Reading a minibinder interface, swap by swap

The target is a DUF2218 domain-containing protein from Moraxella cuniculi.

Target sequence: MSQAVITTTDGLRIAKRLTNHWQHKFQISSLGDTGFVVHFPSAEVVLLPSADALQVEIRPVEGGSEPMDLAKLQSVVASHIDRMAGEVFDYQWHDA

Starting binder: QDYQLEVGLENATKENFKAALKKADKDLVDIKVVEKKGILYATAKNKKDPDMYFPGFYDSDDKVIVGFWYSASEADGFQ

Structure prediction before any mutation:
Amino acid sequence: MSQAVITTTDGLRIAKRLTNHWQHKFQISSLGDTGFVVHFPSAEVVLLPSADALQVEIRPVEGGSEPMDLAKLQSVVASHIDRMAGEVFDYQWHDA
Amino acid sequence: QDYQLEVGLENATKENFKAALKKADKDLVDIKVVEKKGILYATAKNKKDPDMYFPGFYDSDDKVIVGFWYSASEADGFQ
């Protein structure tokens, strides 16, 4: 599992744009009132917006047939968040 | 670097979505608009660069079309 927290007041807007962008390819689940889970084949990407942050978690899929490429997923998620936000964030990933 | 496009559109339909994209960027060609799960999506190609493609969608909260240019040769399934 890996996570980062970015500082932004646009967390919900970014999360909604990400899920709208991906819902035609991947299953999207709701998590509480404002959170989302994007279901990739090898990982789940959890998006947890708050008033001043967006928390991002990358979780391996239990019993998945493919190994999770964490470095690739971190790159994919970061680049798409930056695109939806229109700015480049500093991602301090904490890996477990 | 990928390019961002954001175009205002008050009340999107398939027809005005396509028209708005044509007006906003003349390099967008072969524009196709579909609806999936209540969201309007567009795909398009770049007139000047056959390796580039454009996935876009309508953001009804902000009333804008949002889209980005991606490289097809560098695509990895997450675009």

All structures and effects of sequence changes described here are computed predictions, not measurements.

1. Would D2R, G77A and F78E together be a gain or a loss for binding? Result: A large predicted loss, with no reliable pose. In the starting binder, Asp2 pairs with target Arg83, Gly77 bonds through its backbone to target Lys25, and Phe78 rests against the target's Phe26, Phe40, Leu73 and Val76. Charge in that oily patch and arginine facing arginine are both plausible culprits. The starting design remains the current lead.

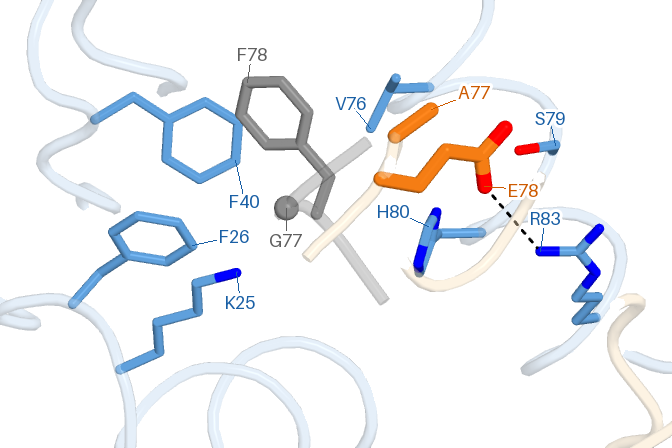
F78E and G77A near target Lys25, Phe26, Phe40 and Val76, with old side chains gray, new ones orange and target residues blue. Dashes in these pictures mark polar contacts in a single prediction; the text goes by what most predictions agree on, which may be fewer bonds.

2. Is the variant with D59W and Q79R a stronger binder than the current lead? Result: No, it is predicted to be far weaker. Binder Asp59 forms a salt bridge with target Arg17, which tryptophan cannot replace, and binder Gln79 makes a backbone hydrogen bond to target Lys25. The variant has no dependable pose, and neither swap can be singled out.

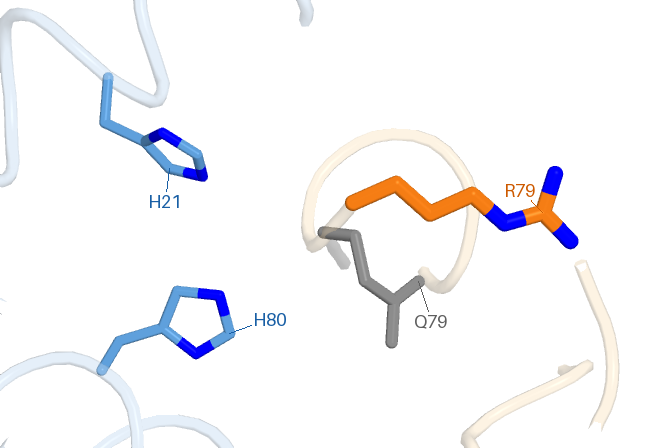
Q79R beside target His21 and His80.

3. How does D2T affect recognition of the target? Result: Predicted recognition looks essentially the same. The binder's loop residue Asp2 gives up its salt bridge to target Arg83, which threonine only grazes. That charge pair seems dispensable, but the swap is not kept.

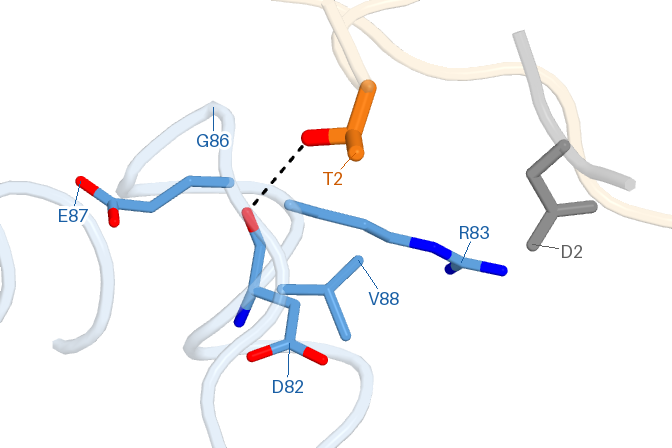
D2T near target Asp82, Arg83 and Gly86, with the old binder overlaid on the new pose.

4. Does P55T give better affinity than the current lead has? Result: Yes, better predicted affinity, and the swap is kept. Both side chains merely brush target His21, so direct contact explains little. Threonine may suit this binder strand better than proline, which lacks a backbone NH. Elsewhere, binder Phe68 gains contact with target His21, while binder Tyr70 loses its hydrogen bonds to target His80 and Arg83.

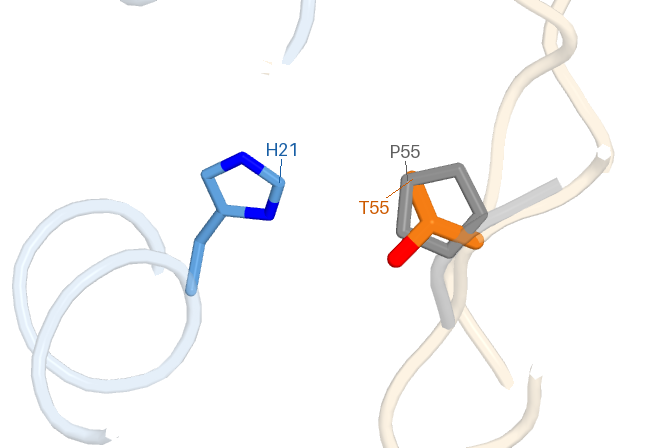
P55T beside target His21.

5. With V29E and Q79I, is binding tightened or loosened? Result: Tightened, by the look of the prediction, and both swaps carry forward. Binder position 29 makes no lasting target contact either way. Position 79 trades a backbone bond to target His21 for glancing contacts around it. Neither change clearly explains the gain, though a new salt bridge between binder Glu74 and target Arg83 may help.

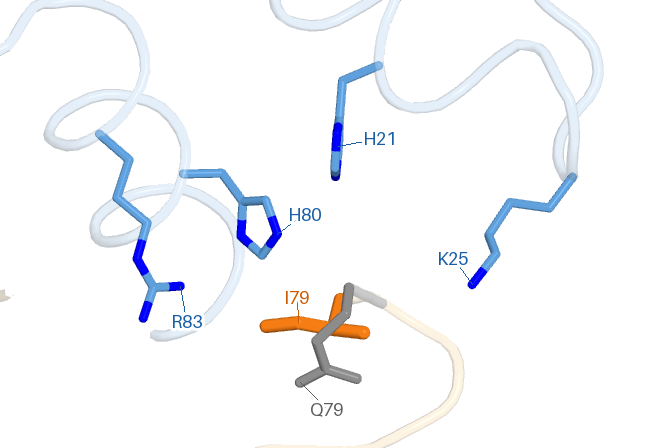
Q79I among target His21, Lys25, His80 and Arg83.

6. Would F78H be a gain or a loss? Result: A large predicted loss. Binder Phe78 lies against the target's Phe26, Phe40, Leu73 and Val76, with backbone bonds to its Trp22 and His80. Histidine loses all of these and bonds instead to target Lys25. A ring alone is apparently not enough, and this one is probably too polar for the patch.

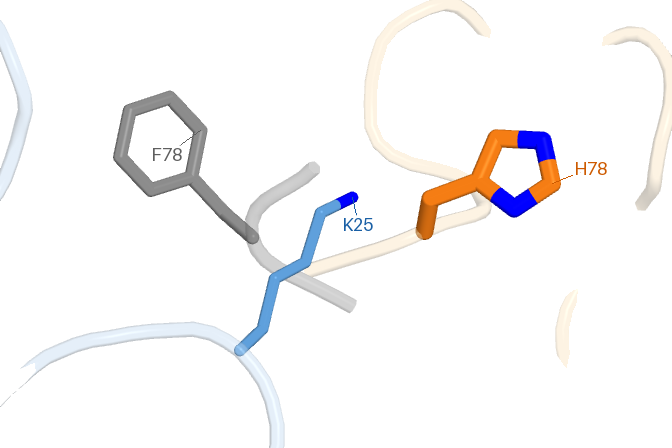
F78H near target Lys25, with the old binder overlaid on the new pose.

7. Is the D61Y variant a stronger binder than the current lead? Result: No, it is modelled as weaker. Asp61, in a binder loop, forms a salt bridge with target Lys16, whereas tyrosine finds no steady partner. Losing that charge pair is the likely cost.

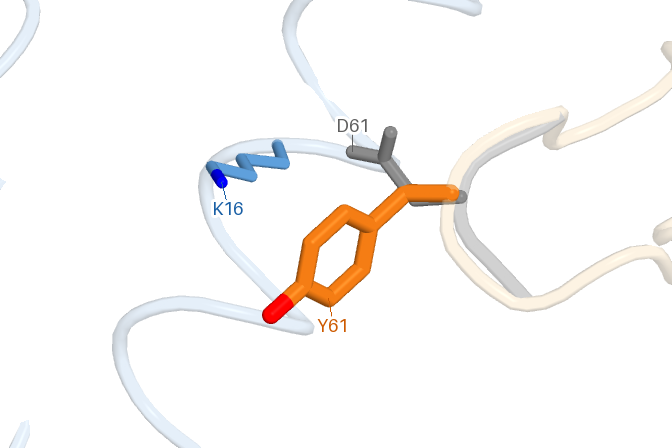
D61Y beside target Lys16.

8. What does F57L do to recognition? Result: Recognition is predicted to be about unchanged, so Phe57 stays. From its binder strand, the ring touches target Arg17, Asn20, His21 and Met84. Leucine reaches only Asn20 and His21 of these, suggesting that a smaller hydrophobic group suffices.

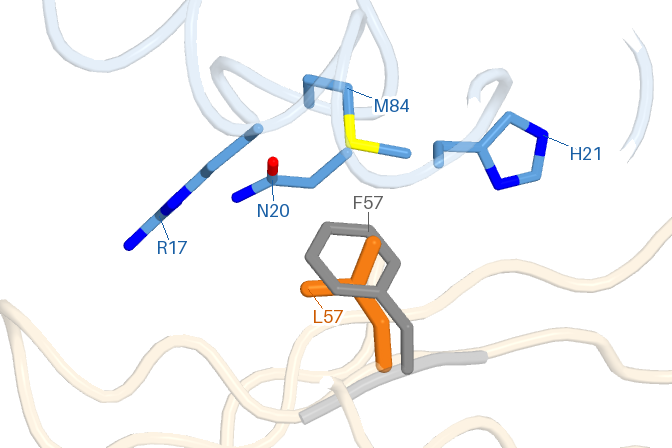
F57L among target Arg17, Asn20, His21 and Met84.

9. Do D2T, G77D and F78M together improve affinity? Result: Yes, predicted affinity is better, and this variant becomes the current lead. Binder Thr2 settles against target Asp82, Gly86 and Glu87, while binder Asp77 preserves the backbone bond to target Lys25. Flexible, oily Met78 keeps most of the phenylalanine's contacts, exchanging target Phe26 for Lys72. Binder Trp69 and Ile79 add backbone bonds to target Arg83 and His80, respectively. D2T was neutral alone earlier, but no swap can claim the credit here.

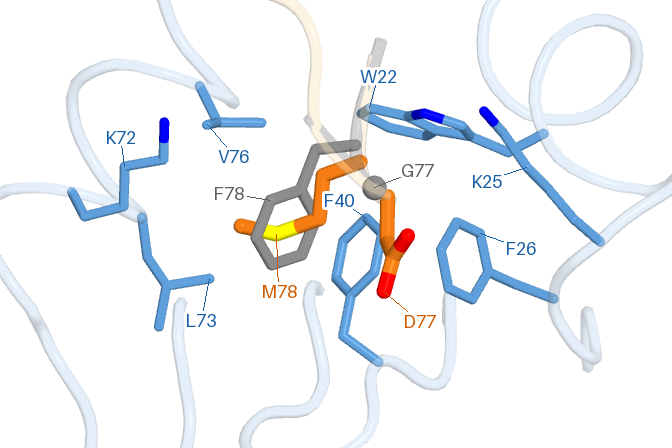
F78M and G77D among target Trp22, Lys25, Phe40, Leu73 and Val76.

10. With Y41Q, F57Q and I79Y, is binding tightened or loosened? Result: Greatly loosened, in the prediction. On the binder's strands, Gln41 keeps a hydrogen bond to target Asn20 but loses the ring's packing on target His21 and His24, and Gln57 loses target His21 and Met84. Binder Tyr79 moves into the oily patch that Met78 occupies in the current lead. Both lost packing and a shifted loop may contribute.

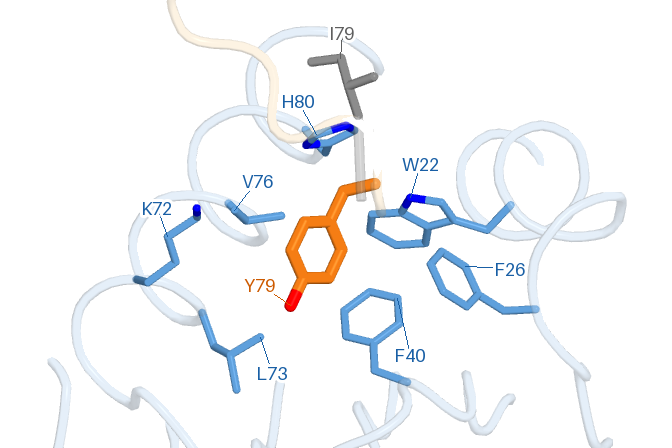
I79Y among target Phe26, Phe40, Leu73 and Val76.

11. Would T2E with Q4I be a gain or a loss? Result: A predicted loss. Binder Glu2 gains a salt bridge to target Arg83 but abandons the threonine's contacts. Binder Gln4 hydrogen-bonds to the backbone of target Arg83 and Met84, whereas isoleucine can only lean against them. The new charge pair seems insufficient compensation.

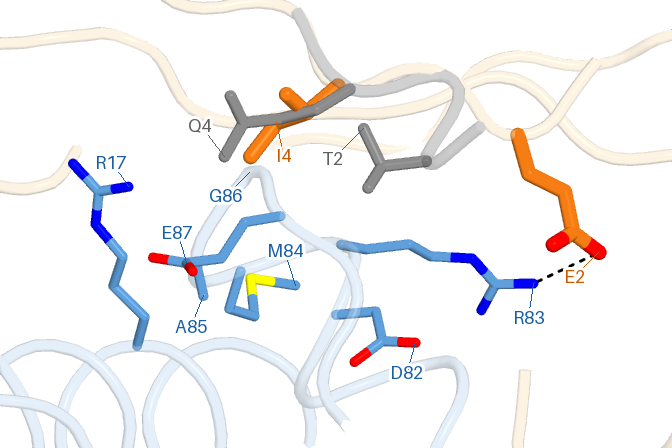
Q4I and T2E near target Asp82, Arg83, Met84 and Gly86.

12. Is the variant with F57Y and E74K a stronger binder? Result: No, it is expected to be much weaker. Binder Tyr57 loses the phenylalanine's contacts with target His21 and Met84, perhaps because its hydroxyl fits poorly. The charge reversal at binder loop position 74 also removes the salt bridge to target Arg83. Either could be responsible.

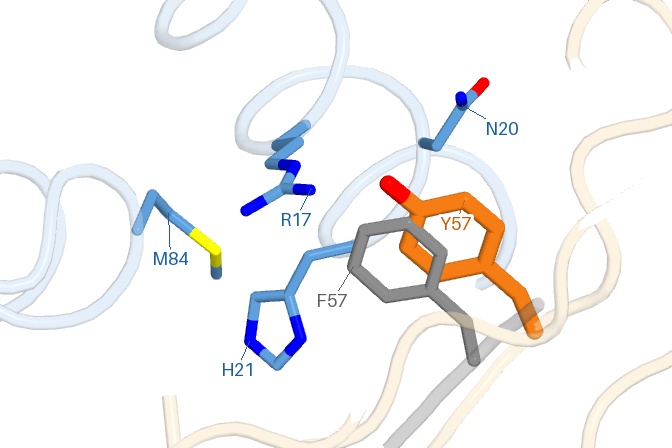
F57Y among target Arg17, Asn20, His21 and Met84.

13. How is recognition affected by D62R? Result: Predicted recognition suffers badly. Binder Asp62 only skims target Arg13 and Arg17, yet with arginine here the binder docks differently, and the new side chain just grazes target Val88. Repulsion from the two target arginines is a reasonable explanation.

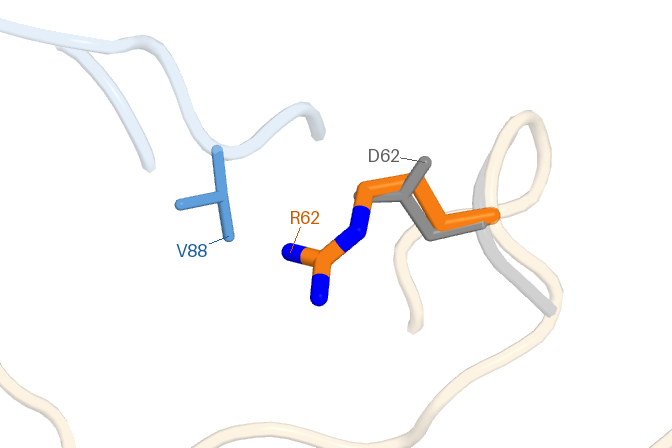
D62R near target Val88, with the old binder overlaid on the new pose.

14. Do Y41K and V66A give better affinity than the current lead has? Result: No, far poorer predicted affinity, and no trustworthy pose. Binder Tyr41 bonds to the backbone of target Asn20 and lies against target His21 and His24, while binder Val66 touches target Arg17. Removing the ring and trimming the valine probably strip packing from both strands.

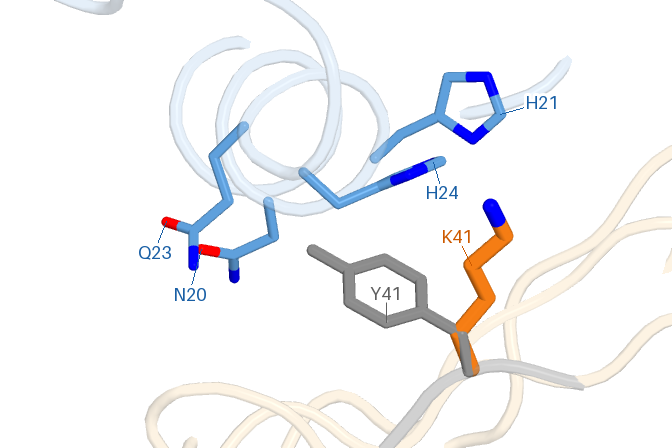
Y41K near target Asn20, His21 and His24, with the variant overlaid on the earlier pose.

15. With Q4R and D77L, is binding tightened or loosened? Result: Sharply loosened, as modelled, with no convincing pose. Arginine replaces binder Gln4 and brings positive charge close to target Arg83. Leucine removes the negative charge of binder Asp77, whose backbone bonds to target Lys25. Both plausibly suit these basic surroundings poorly.

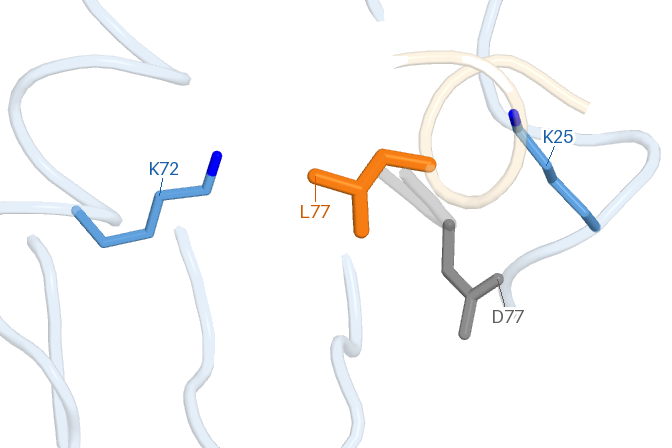
D77L near target Lys25 and Lys72, with the variant overlaid on the earlier pose.

16. Would Q4E be a gain or a loss? Result: A predicted loss. Glutamate lacks the amide NH2 with which binder Gln4 can donate hydrogen bonds to the backbone of target Arg83 and Met84. It pairs with target Arg17 instead, while binder Glu6 loses its own bridge to that residue. One salt bridge thus seems merely to replace another, at the expense of the hydrogen bonds.

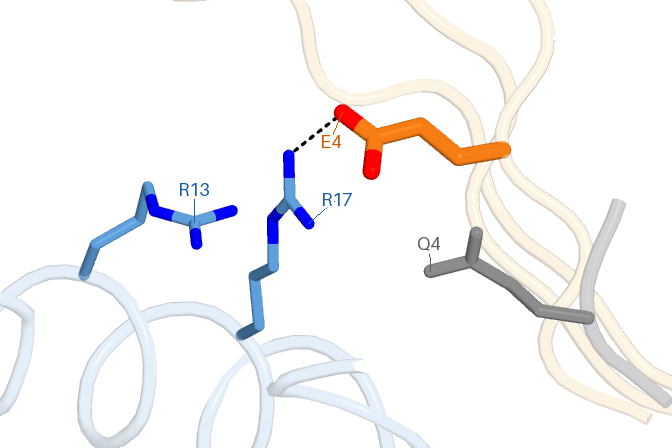
Q4E near target Arg13 and Arg17, with the old binder overlaid on the new pose.

17. Is the variant with D59W and V66W a stronger binder? Result: No, it is predicted to be far weaker, and its placement is uncertain. In the current lead, binder Asp59 lightly touches target Arg17 and binder Val66 packs against it. Two tryptophans may crowd that helix. Both variants containing D59W fare badly, though neither isolates it.

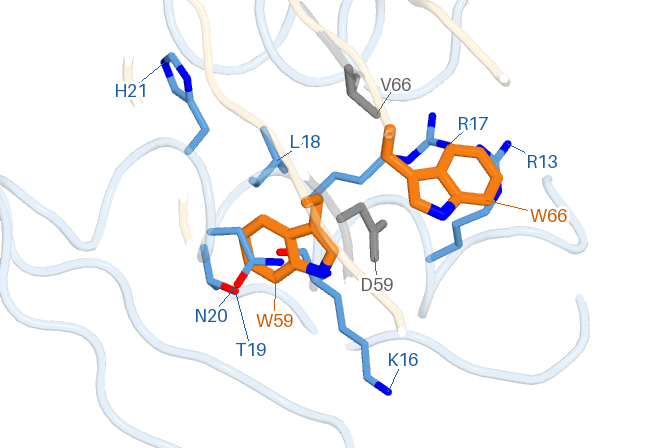
V66W and D59W near target Lys16, Arg17 and Asn20, with the variant overlaid on the earlier pose.

The best design overall is variant 9, carrying D2T, V29E, P55T, G77D, F78M and Q79I. It is predicted to bind far better than the starting design, with a confidently modelled interface.

Final binder: QTYQLEVGLENATKENFKAALKKADKDLEDIKVVEKKGILYATAKNKKDPDMYFTGFYDSDDKVIVGFWYSASEADDMI

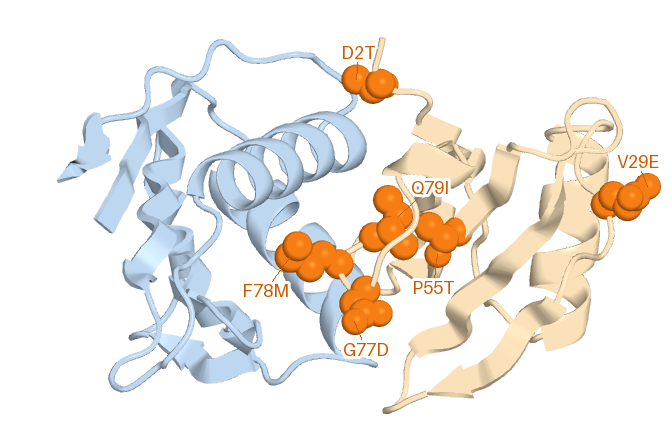
The final complex, with the target pale blue, the binder pale orange and side chains that differ from the start shown as orange spheres.

The predictions favor a hydrophobic residue, methionine or phenylalanine, at binder position 78, set against the target's Phe40, Leu73 and Val76 and held by backbone bonds along its loop. On the binder's strands, they favor Tyr41 against target His21 and His24, phenylalanine or leucine at 57, and threonine over proline at 55. Binder position 4 does best with glutamine, which can donate hydrogen bonds to the target's backbone.

Around these, the predictions favor acidic binder residues near the target's positive charges: Glu6 by Arg17, Asp61 by Lys16, Asp62 by Arg13 and Arg17, Glu74 by Arg83, and Asp76 by Lys72. They argue against a polar side chain at binder position 78, positive charge at 62, and trading the hydrogen bonds of Gln4 for a salt bridge. Less certainly, since the evidence comes from combined swaps, they also discourage polar replacements at 57, losing the ring at 41, and bulky tryptophans facing target Arg17.